# Swapping side chains on a minibinder for phosphoglycerate mutase

The surface this binder covers on phosphoglycerate mutase from Gammaproteobacteria is built mostly from helices and loops. It mixes tryptophans, leucines and other hydrophobic side chains with charged groups and exposed backbone.

Target sequence: MALYVVRHDETELTGCCYGQTDCNAKVPYEQTALRLQAALPQQPAVVVSSPLQRCRKLAETSYNKVPVIIEAAIAEVNFGDWEGQGWNDINRAELDRWAKTPTQFQFPNGESLEQFRMRVEGYYHQLWRKFDKQNVVVFTHAGVIRLWLALAANKSWETMLSCSVPYASVWCFEAATELSKASYQQIIK

Starting binder, 64 residues: MSKEELERAFKNVKPLLSDESKEKFRKFIENNKDDSTLEEIKEYLKDEKDSLSIVYALLAHNFQ

Structure prediction before any mutation:
């Protein structure tokens, strides 16, 4: 399997916590899709997208003649009550608590990072089991990509939190003998 | 984290930082190679009152 993973482009809500708040990219989807075209396979066996429109619309624009499967497991973190707030407006003590345990936190009325890890890691392994020797394209978010990079590199999630995953970047993961270990390459910066 | 990502994080937390912390973080960015880890940033800023605000900004960039 060659797994191509795309981060959505920059959003209208830069500077705010938006998570599963369904905002759009601020760059026109057709413009982003055109830029990514040369890095993506023309006829993948499957195209999968986060349900959030900043991913879904990019996927549908990029692959207007191939069905796009919507997968909730690769949606961004649900930040709960924090969503819609500017980062400077969120309760400081809660932010400080999160910063101390960056991969172990329960967002108020949202999801825990343990729940996020479980759904995202589970879907990574599901893709590798299901689509042997096929090209797969996935449109998702930076948090998902960083966790998948950690799995492929056999590194801790915390180690990979500082990994650069630019807006509208493309990452190619290629098969290894072990599901927890794959080679990856950033194709689009 | 790249230099560009650190610059973006700095803009997001700048209103929350003391003048001393602003200068320290700016120097970190200027002297930084393009592959800073959260542990390096935390260590550089460990004695600053604003260090957690900077770490939180970096975490905010990891999701979304």
């Amino acid at each position: 399997m060659a797994l191509y993973v795309v981060r959505h482009d920059e959003t209208e809500l830069t500077g705010c916590c938006y998570g599963q708040t369904d905002c759009n990219a601020k760059v026109p989807y057709e413009q982003t899709a055109l830029r990514l075209q040369a890095a993506l396979p023309q006829q993948p066996a499957v195209v999968v997208s986060s349900p959030l429109q900043r991913c879904r619309k990019l996927a549908e624009t990029s692959y207007n003649k191939v069905p796009v499967i919507i997968e909730a497991a690769i949606a961004e973190v649900n930040f709960g009550d924090w969503e819609g707030q500017g980062w400077n407006d969120i309760n400081r003590a809660e932010l400080d608590r999160w910063a101390k345990t960056p991969t172990q936190f329960q967002f108020p009325n949202g999801e825990s990072l343990e729940q996020f890890r479980m759904r995202v890691e589970g879907y990574y392994h599901q893709l590798w089991r299901k689509f042997d020797k096929q090209n797969v394209v996935v449109f998702t978010h930076a948090g998902v990509i960083r966790l998948w990079l950690a799995l492929a590199a056999n590194k801790s999630w915390e180690t990979m939190l500082s990994c650069s995953v630019p807006y509208a970047s493309v990452w190619c993961f290629e098969a290894a003998t072990e599901l927890s270990k794959a080679s990856y390459q950033q194709i689009i910066k | 984290m790249s230099k560009e990502e650190l610059e973006r994080a700095f803009k997001n937390v700048k209103p929350l930082l003391s003048d001393e912390s602003k200068e320290k973080f700016r120097k970190f960015i200027e002297n930084n190679k393009d592959d800073s880890t959260l542990e390096e940033i935390k260590e550089y800023l460990k004695d600053e009152k604003d260090s957690l605000s900077i770490v939180y900004a970096l975490l905010a960039h990891n999701f979304q």

All structures here are predictions, and every change in binding is a computer model's estimate rather than a measurement. Each step alters the template, meaning the best design so far. Swaps always refer to binder positions.

## Step 1: L16M, Y56A and Q64R

What happens when two helical positions and the last residue change together? Computed binding goes up sharply. Met16 lies against the target's Trp87 and Arg92, whereas leucine only grazed Asn88 and Arg92. Ala56 gives up tyrosine's contact with target Trp87 but still touches Leu95. Arg64 loses glutamine's hydrogen bonds to target Tyr18 and Gly19, while its backbone gains bonds to Arg7 and Ala142. Elsewhere, binder Arg8 forms a salt bridge with target Glu10. No single swap can be credited, and all three enter the template.

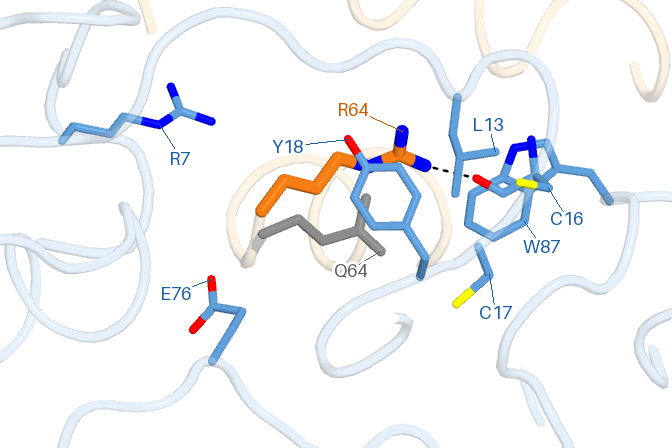
Q64R near the target's Arg7, Cys16, Tyr18 and Glu76, with the old side chain gray, the new one orange and target residues blue. Each close-up shows one of several predicted models, with close polar atoms joined by dashes; the discussion ignores those that don't recur across predictions.

## Step 2: F63Y

Is there room for a hydroxyl on this ring near the binder's tail? The design is less likely to bind, by the model. Phe63 sits in a largely hydrophobic target pocket that includes Val77, Phe79, Trp98, Leu113, Phe116, Trp157 and Leu161. Tyrosine loses much of that lining, and the binder moves. Burying a polar group here is probably costly, so phenylalanine stays.

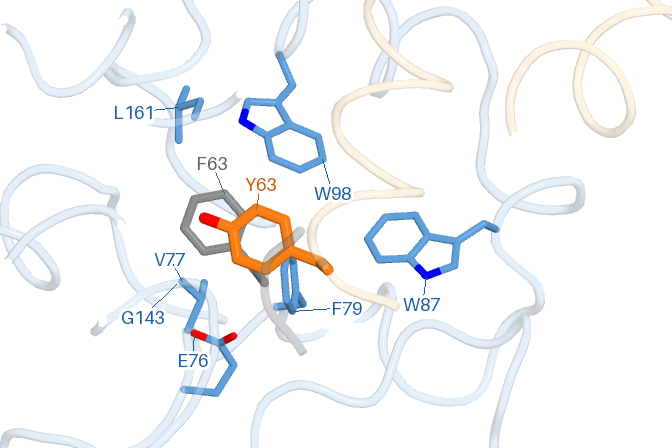
F63Y among the target's Val77, Phe79, Trp98 and Leu161.

## Step 3: E5N, S53A and L59Q

How do swaps in the first and fourth helices combine? This design is expected to be a much weaker binder, and the model cannot place it reliably. In the template, Glu5 pairs with target Arg146, Ser53 hydrogen-bonds to target Asp96, and Leu59 rests against target Trp98, Pro102 and Leu161. The swaps remove a charge and a hydroxyl and put an amide on a hydrophobic patch. Any of these could matter, and none is kept.

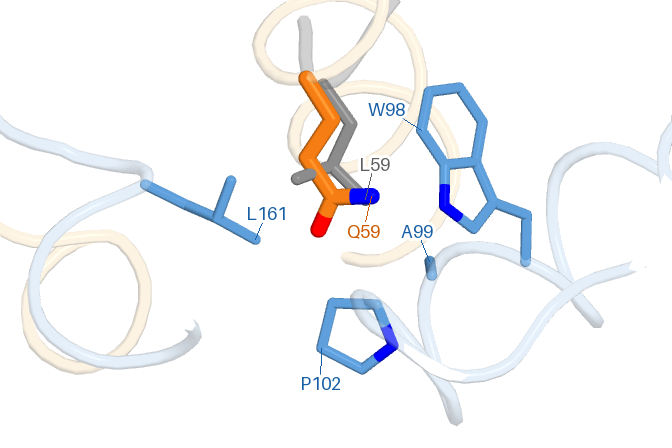
L59Q beside the target's Trp98, Ala99, Pro102 and Leu161.

## Step 4: N62L

Can leucine stand in for asparagine near the end of the fourth helix? Computed binding is essentially unchanged. Leu62 trades a hydrogen bond to the backbone of target Leu161 for nonpolar contact with that residue, and its own backbone still bonds to target Arg146. The exchange may roughly balance, and the template retains Asn62.

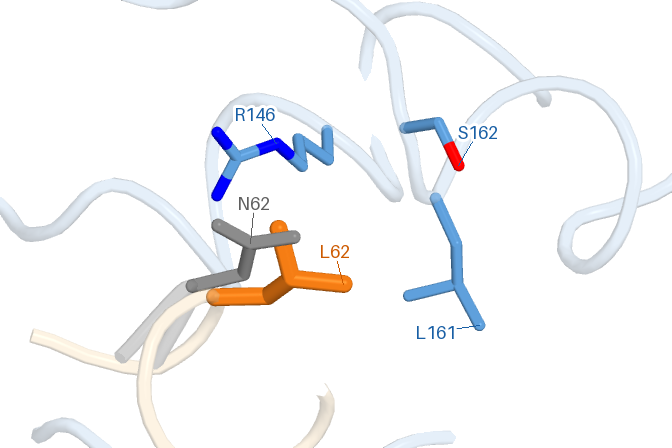
N62L with the target's Arg146, Leu161 and Ser162.

## Step 5: L59I

Does it matter where this side chain branches? Computed binding goes down. Isoleucine still meets the target's Trp98 and Pro102 but no longer reaches Leu161. Branching closer to the backbone seems to fit the patch less well, so Leu59 remains.

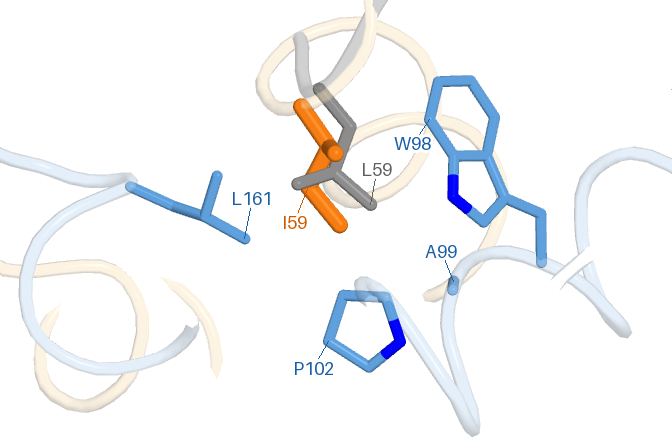
L59I against the target's Trp98, Pro102 and Leu161.

## Step 6: N12D

What does a negative charge do at this spot in the first helix? By the model, the design is more likely to bind. Asn12 hydrogen-bonded to target Gly15, Cys16 and Trp87. Aspartate keeps only the bond to Gly15's backbone and nestles against that residue, while binder His61 gains contact with target Trp87. A carboxylate is a good partner for backbone NH groups, though the contacts do not clearly explain the gain. Asp12 joins the template.

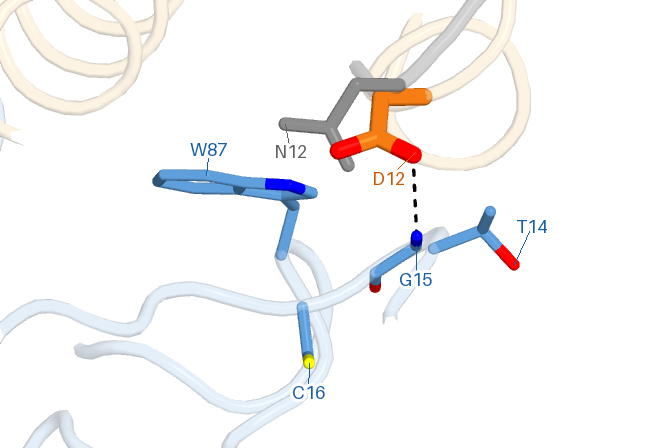
N12D near the target's Thr14, Gly15, Cys16 and Trp87.

## Step 7: D12Y

And what of an aromatic ring at the same position? Computed binding drops steeply. Tyrosine touches the target's Thr14, Gly15 and Trp87 but loses the hydrogen bond to Gly15, and binder Val13 and Ala57 come away from Trp87. The site appears to suit a short polar side chain, and Asp12 stays.

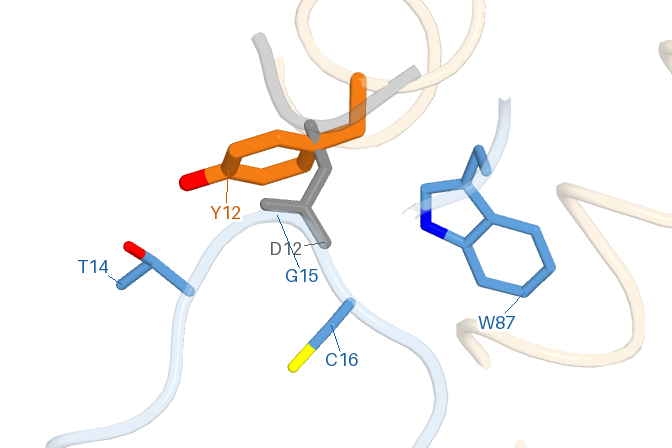
D12Y with the target's Thr14, Gly15 and Trp87.

## Step 8: L52K

How does lysine fare near the start of the fourth helix? The model expects a weaker binder. Both side chains touch the target's Asp96, Ala99 and Lys100, so the contacts leave this unexplained. Lysine forms no salt bridge with Asp96 and may be repelled by Lys100. Leucine is retained.

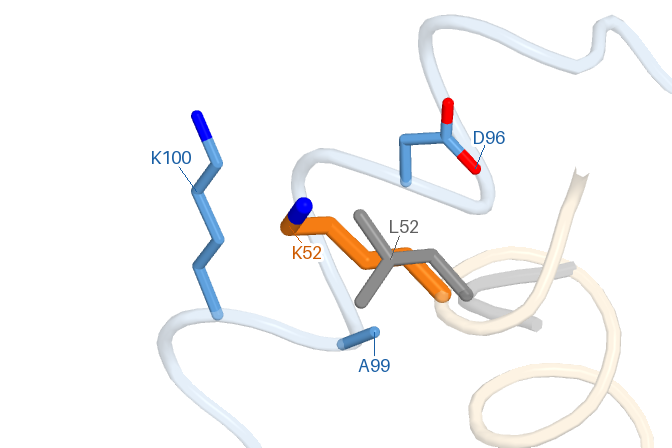
L52K beside the target's Asp96, Ala99 and Lys100.

## Step 9: P15V

What follows from replacing a proline in the first helix? Computed binding goes up. Either residue bonds to target Asn88 through its backbone, so the direct contact is the same. Farther away, binder Ser53 gains contact with target Leu95 and a bond to the backbone of Arg92, while binder Met16 loses its own bond to Arg92. Valine restores the backbone NH that proline lacks, which may help the helix settle. The swap is carried forward.

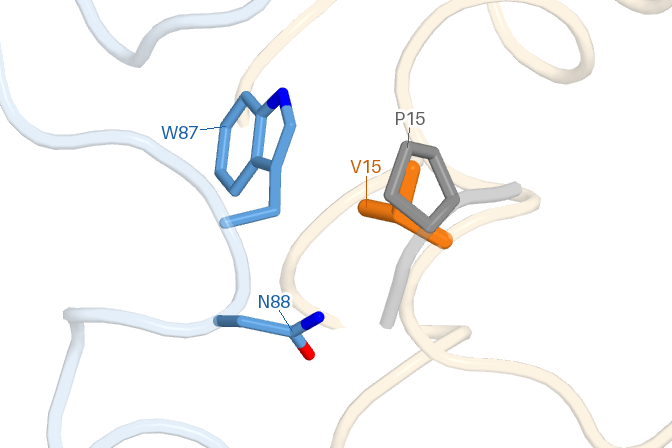
P15V next to the target's Trp87 and Asn88.

## Step 10: S36A, A57G and L59M

What if two side chains shrink while a third lengthens? The design is far less likely to bind, by the model. Position 36 loses a marginal contact with target Ser162, and Gly57 loses alanine's contact with target Trp87. Met59 keeps leucine's partners and adds target Ala99. The binder shifts, and the salt bridges from its Glu5 and Arg8 break. This step cannot separate the causes, and the template is unchanged.

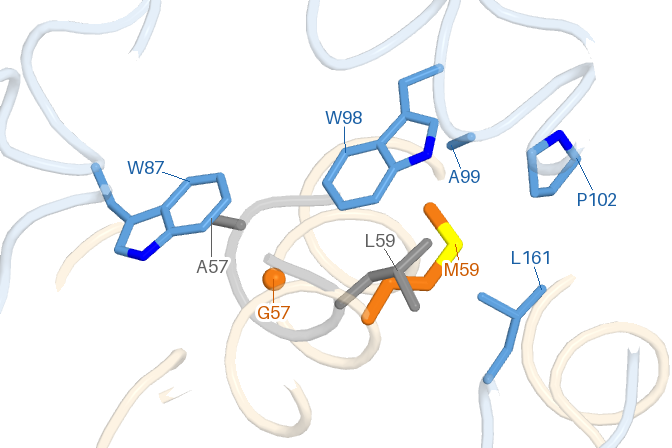
L59M and A57G near the target's Trp87, Trp98, Pro102 and Leu161.

## Step 11: N62L

How does this swap behave now that Asp12 and Val15 are present? This time computed binding goes down. Leucine again exchanges the hydrogen bond to target Leu161 for nonpolar contact, but now binder Leu59 also loses target Pro102, and binder Phe63 loses target Trp98. A swap's effect can evidently depend on the rest of the design. Asn62 stays.

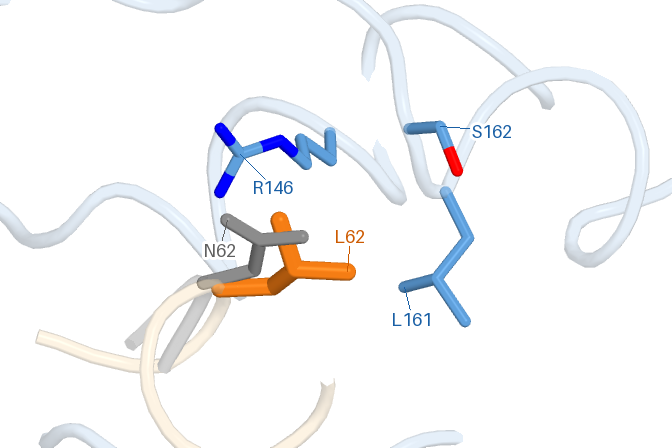
N62L beside the target's Arg146, Leu161 and Ser162.

## Step 12: V13I

Does an extra carbon in the first helix make a difference? Computed binding holds about level. Isoleucine leans on target Trp87 just as valine does, while small contacts come and go elsewhere. Either seems to suit the ring, and the template keeps valine.

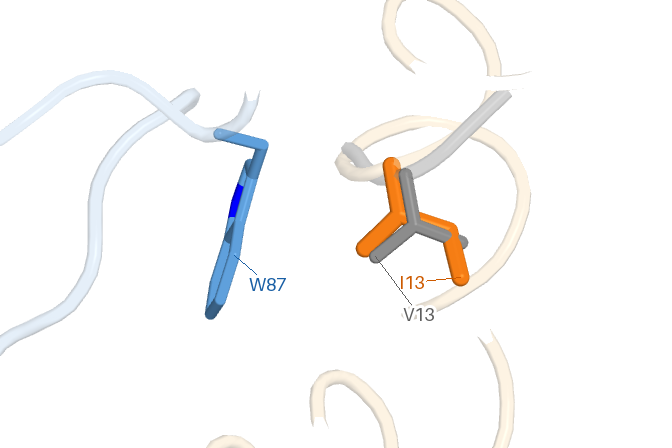
V13I against the target's Trp87.

## Step 13: V13W

What about a much larger side chain there? The result is expected to be a weaker binder. Trp13 still touches target Trp87, but binder His61 no longer does. The bulky ring may crowd out its neighbor without finding a new partner, and it is not adopted.

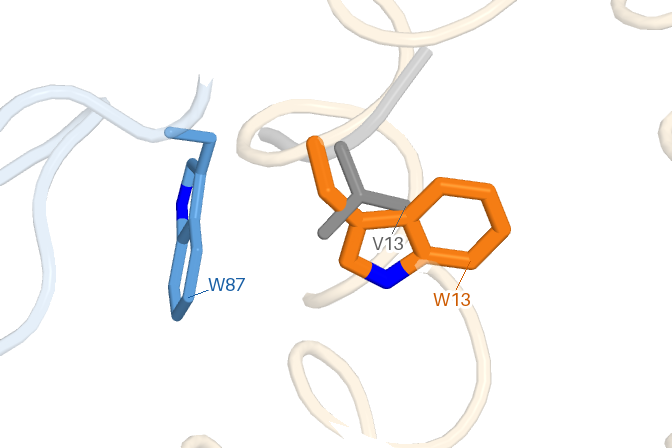
V13W alongside the target's Trp87.

## Step 14: A57G

What does this swap from step 10 do alone? Computed binding falls a long way. Alanine's methyl group rested on target Trp87, whereas glycine only brushes target Arg92. The binder repositions, and its Met1 and Glu5 lose contacts with the target. Glycine probably both leaves a gap and loosens the helix, which could be enough to explain step 10. Ala57 remains.

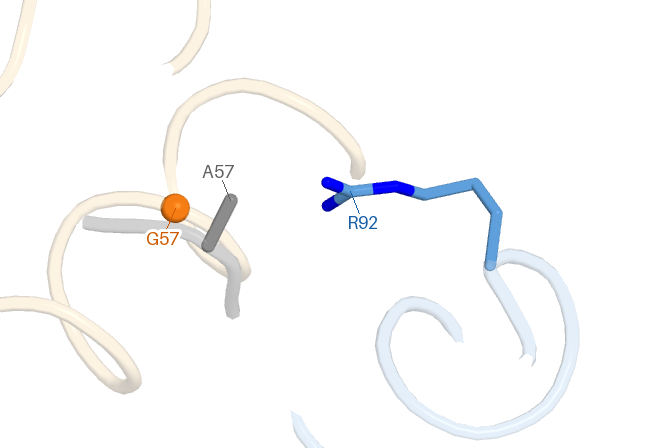
A57G near the target's Arg92, with the old binder laid onto the new pose.

## Step 15: M16Q, H61F and N62L

How does Leu62 do alongside two other swaps? The model rates the design less likely to bind. Met16 and His61 both touched target Trp87, but neither replacement holds a lasting contact with the target. Leu62 loses the bonds to target Gly143 and Leu161, and the binder sits differently. N62L was already unfavorable alone, so the share of the other swaps is unclear. None is kept.

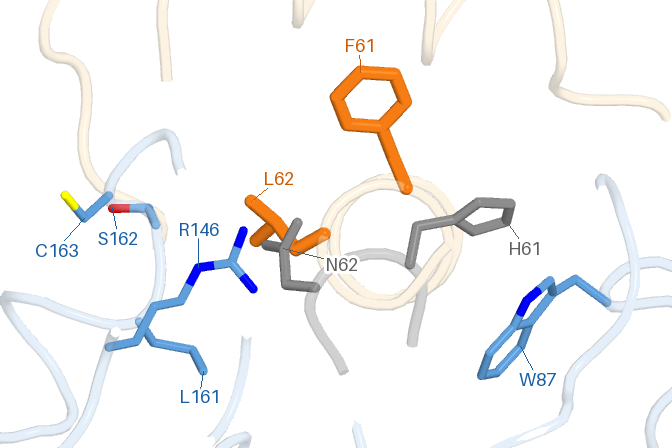
N62L and H61F with the target's Trp87, Arg146, Leu161 and Ser162.

## Step 16: D12Y, T37S and R64K

What happens when Tyr12 comes with two conservative swaps? A much weaker binder is predicted. Tyr12 again loses the bond to target Gly15, and Ser37, like threonine, only skims target Ser162. Lys64 keeps target Arg7 and Tyr18 but loses arginine's bonds to Cys16, Glu76 and Ala142. Since D12Y alone was very costly in step 7, lysine cannot be judged separately. The template stands.

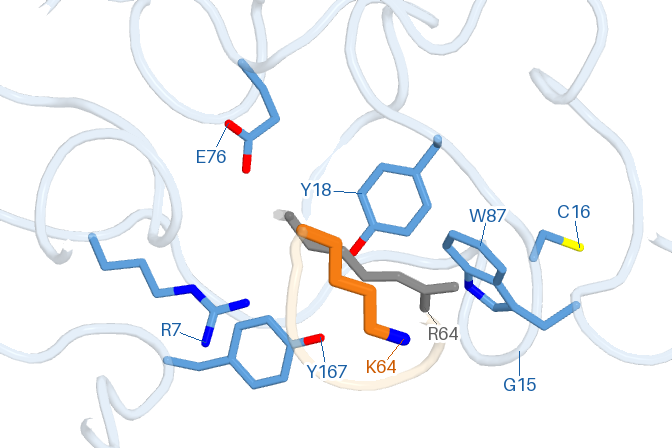
R64K among the target's Arg7, Cys16, Tyr18 and Glu76.

## Step 17: A57F

Can a ring take the place of alanine's methyl group? Computed binding goes down. Phe57 touches target Trp87 and also reaches Leu95, but binder Ser53 loses target Leu95 and Arg92, and binder Val15 loses target Asn88. Taken with the glycine result, this suggests a space sized for a small side chain. Alanine stays.

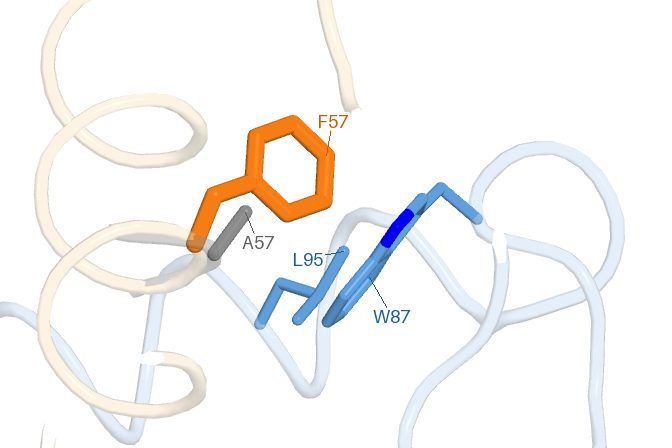
A57F with the target's Trp87 and Leu95.

## Step 18: E5Q

How much does the charge near the binder's N-terminus matter? The design is about as likely to bind as before, by the model. Glutamine still touches target Ser164 but gives up the salt bridge to Arg146 and the hydrogen bonds to Ser164 and Val165. Those bonds apparently contribute little on balance. The template keeps Glu5.

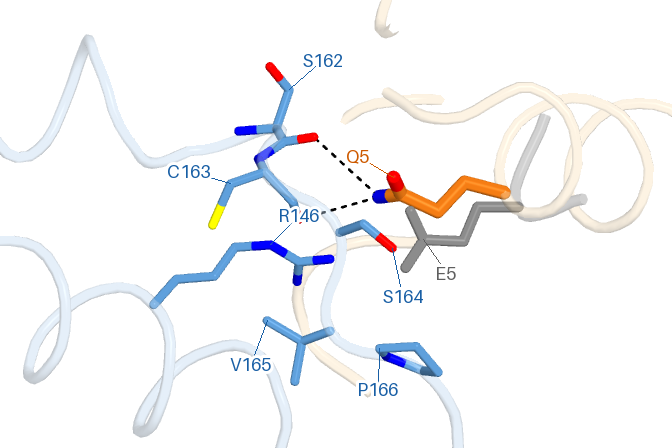
E5Q near the target's Arg146, Ser164 and Val165.

## What this target wants from a binder

The best design is the template from step 9, carrying N12D, P15V, L16M, Y56A and Q64R. Its interface is modelled with confidence, and it is expected to be a much stronger binder than the starting design.

Final binder: MSKEELERAFKDVKVMLSDESKEKFRKFIENNKDDSTLEEIKEYLKDEKDSLSIVAALLAHNFR

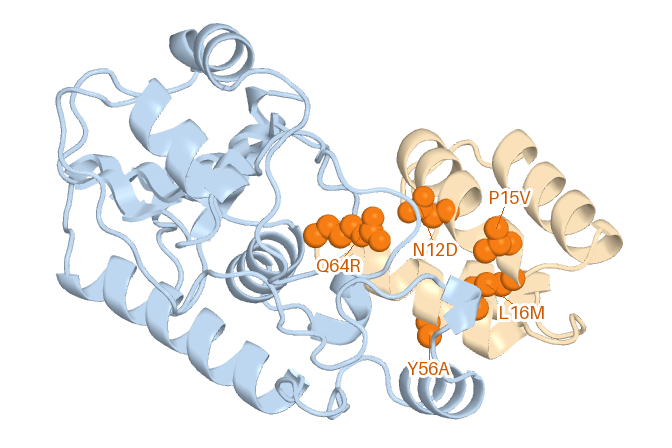
The whole final complex, with the target pale blue, the binder pale orange and side chains that differ from the start as orange spheres.

The predictions favor a close hydrophobic fit along the binder's fourth helix and tail. Phe63 fills the target pocket around Phe79, Trp98 and Trp157, Leu59 spans target Trp98, Pro102 and Leu161, and Leu52 lies by target Ala99. Target Trp87 is surrounded by the binder's Val13, Met16, Ala57, Ala60 and His61. Here the model prefers alanine at 57 and valine or isoleucine at 13.

Among polar contacts, the predictions favor a short acid at binder position 12, facing target Gly15, and asparagine at 62, bonded to target Leu161. Valine is preferred to proline at 15. Met16, Ala56 and the terminal Arg64 are supported as a group, while the charge at position 5 appears optional.

They argue against a hydroxyl on the ring at 63, isoleucine at 59, lysine at 52, glycine at 57, and bulky aromatic rings at 12, 13 or 57.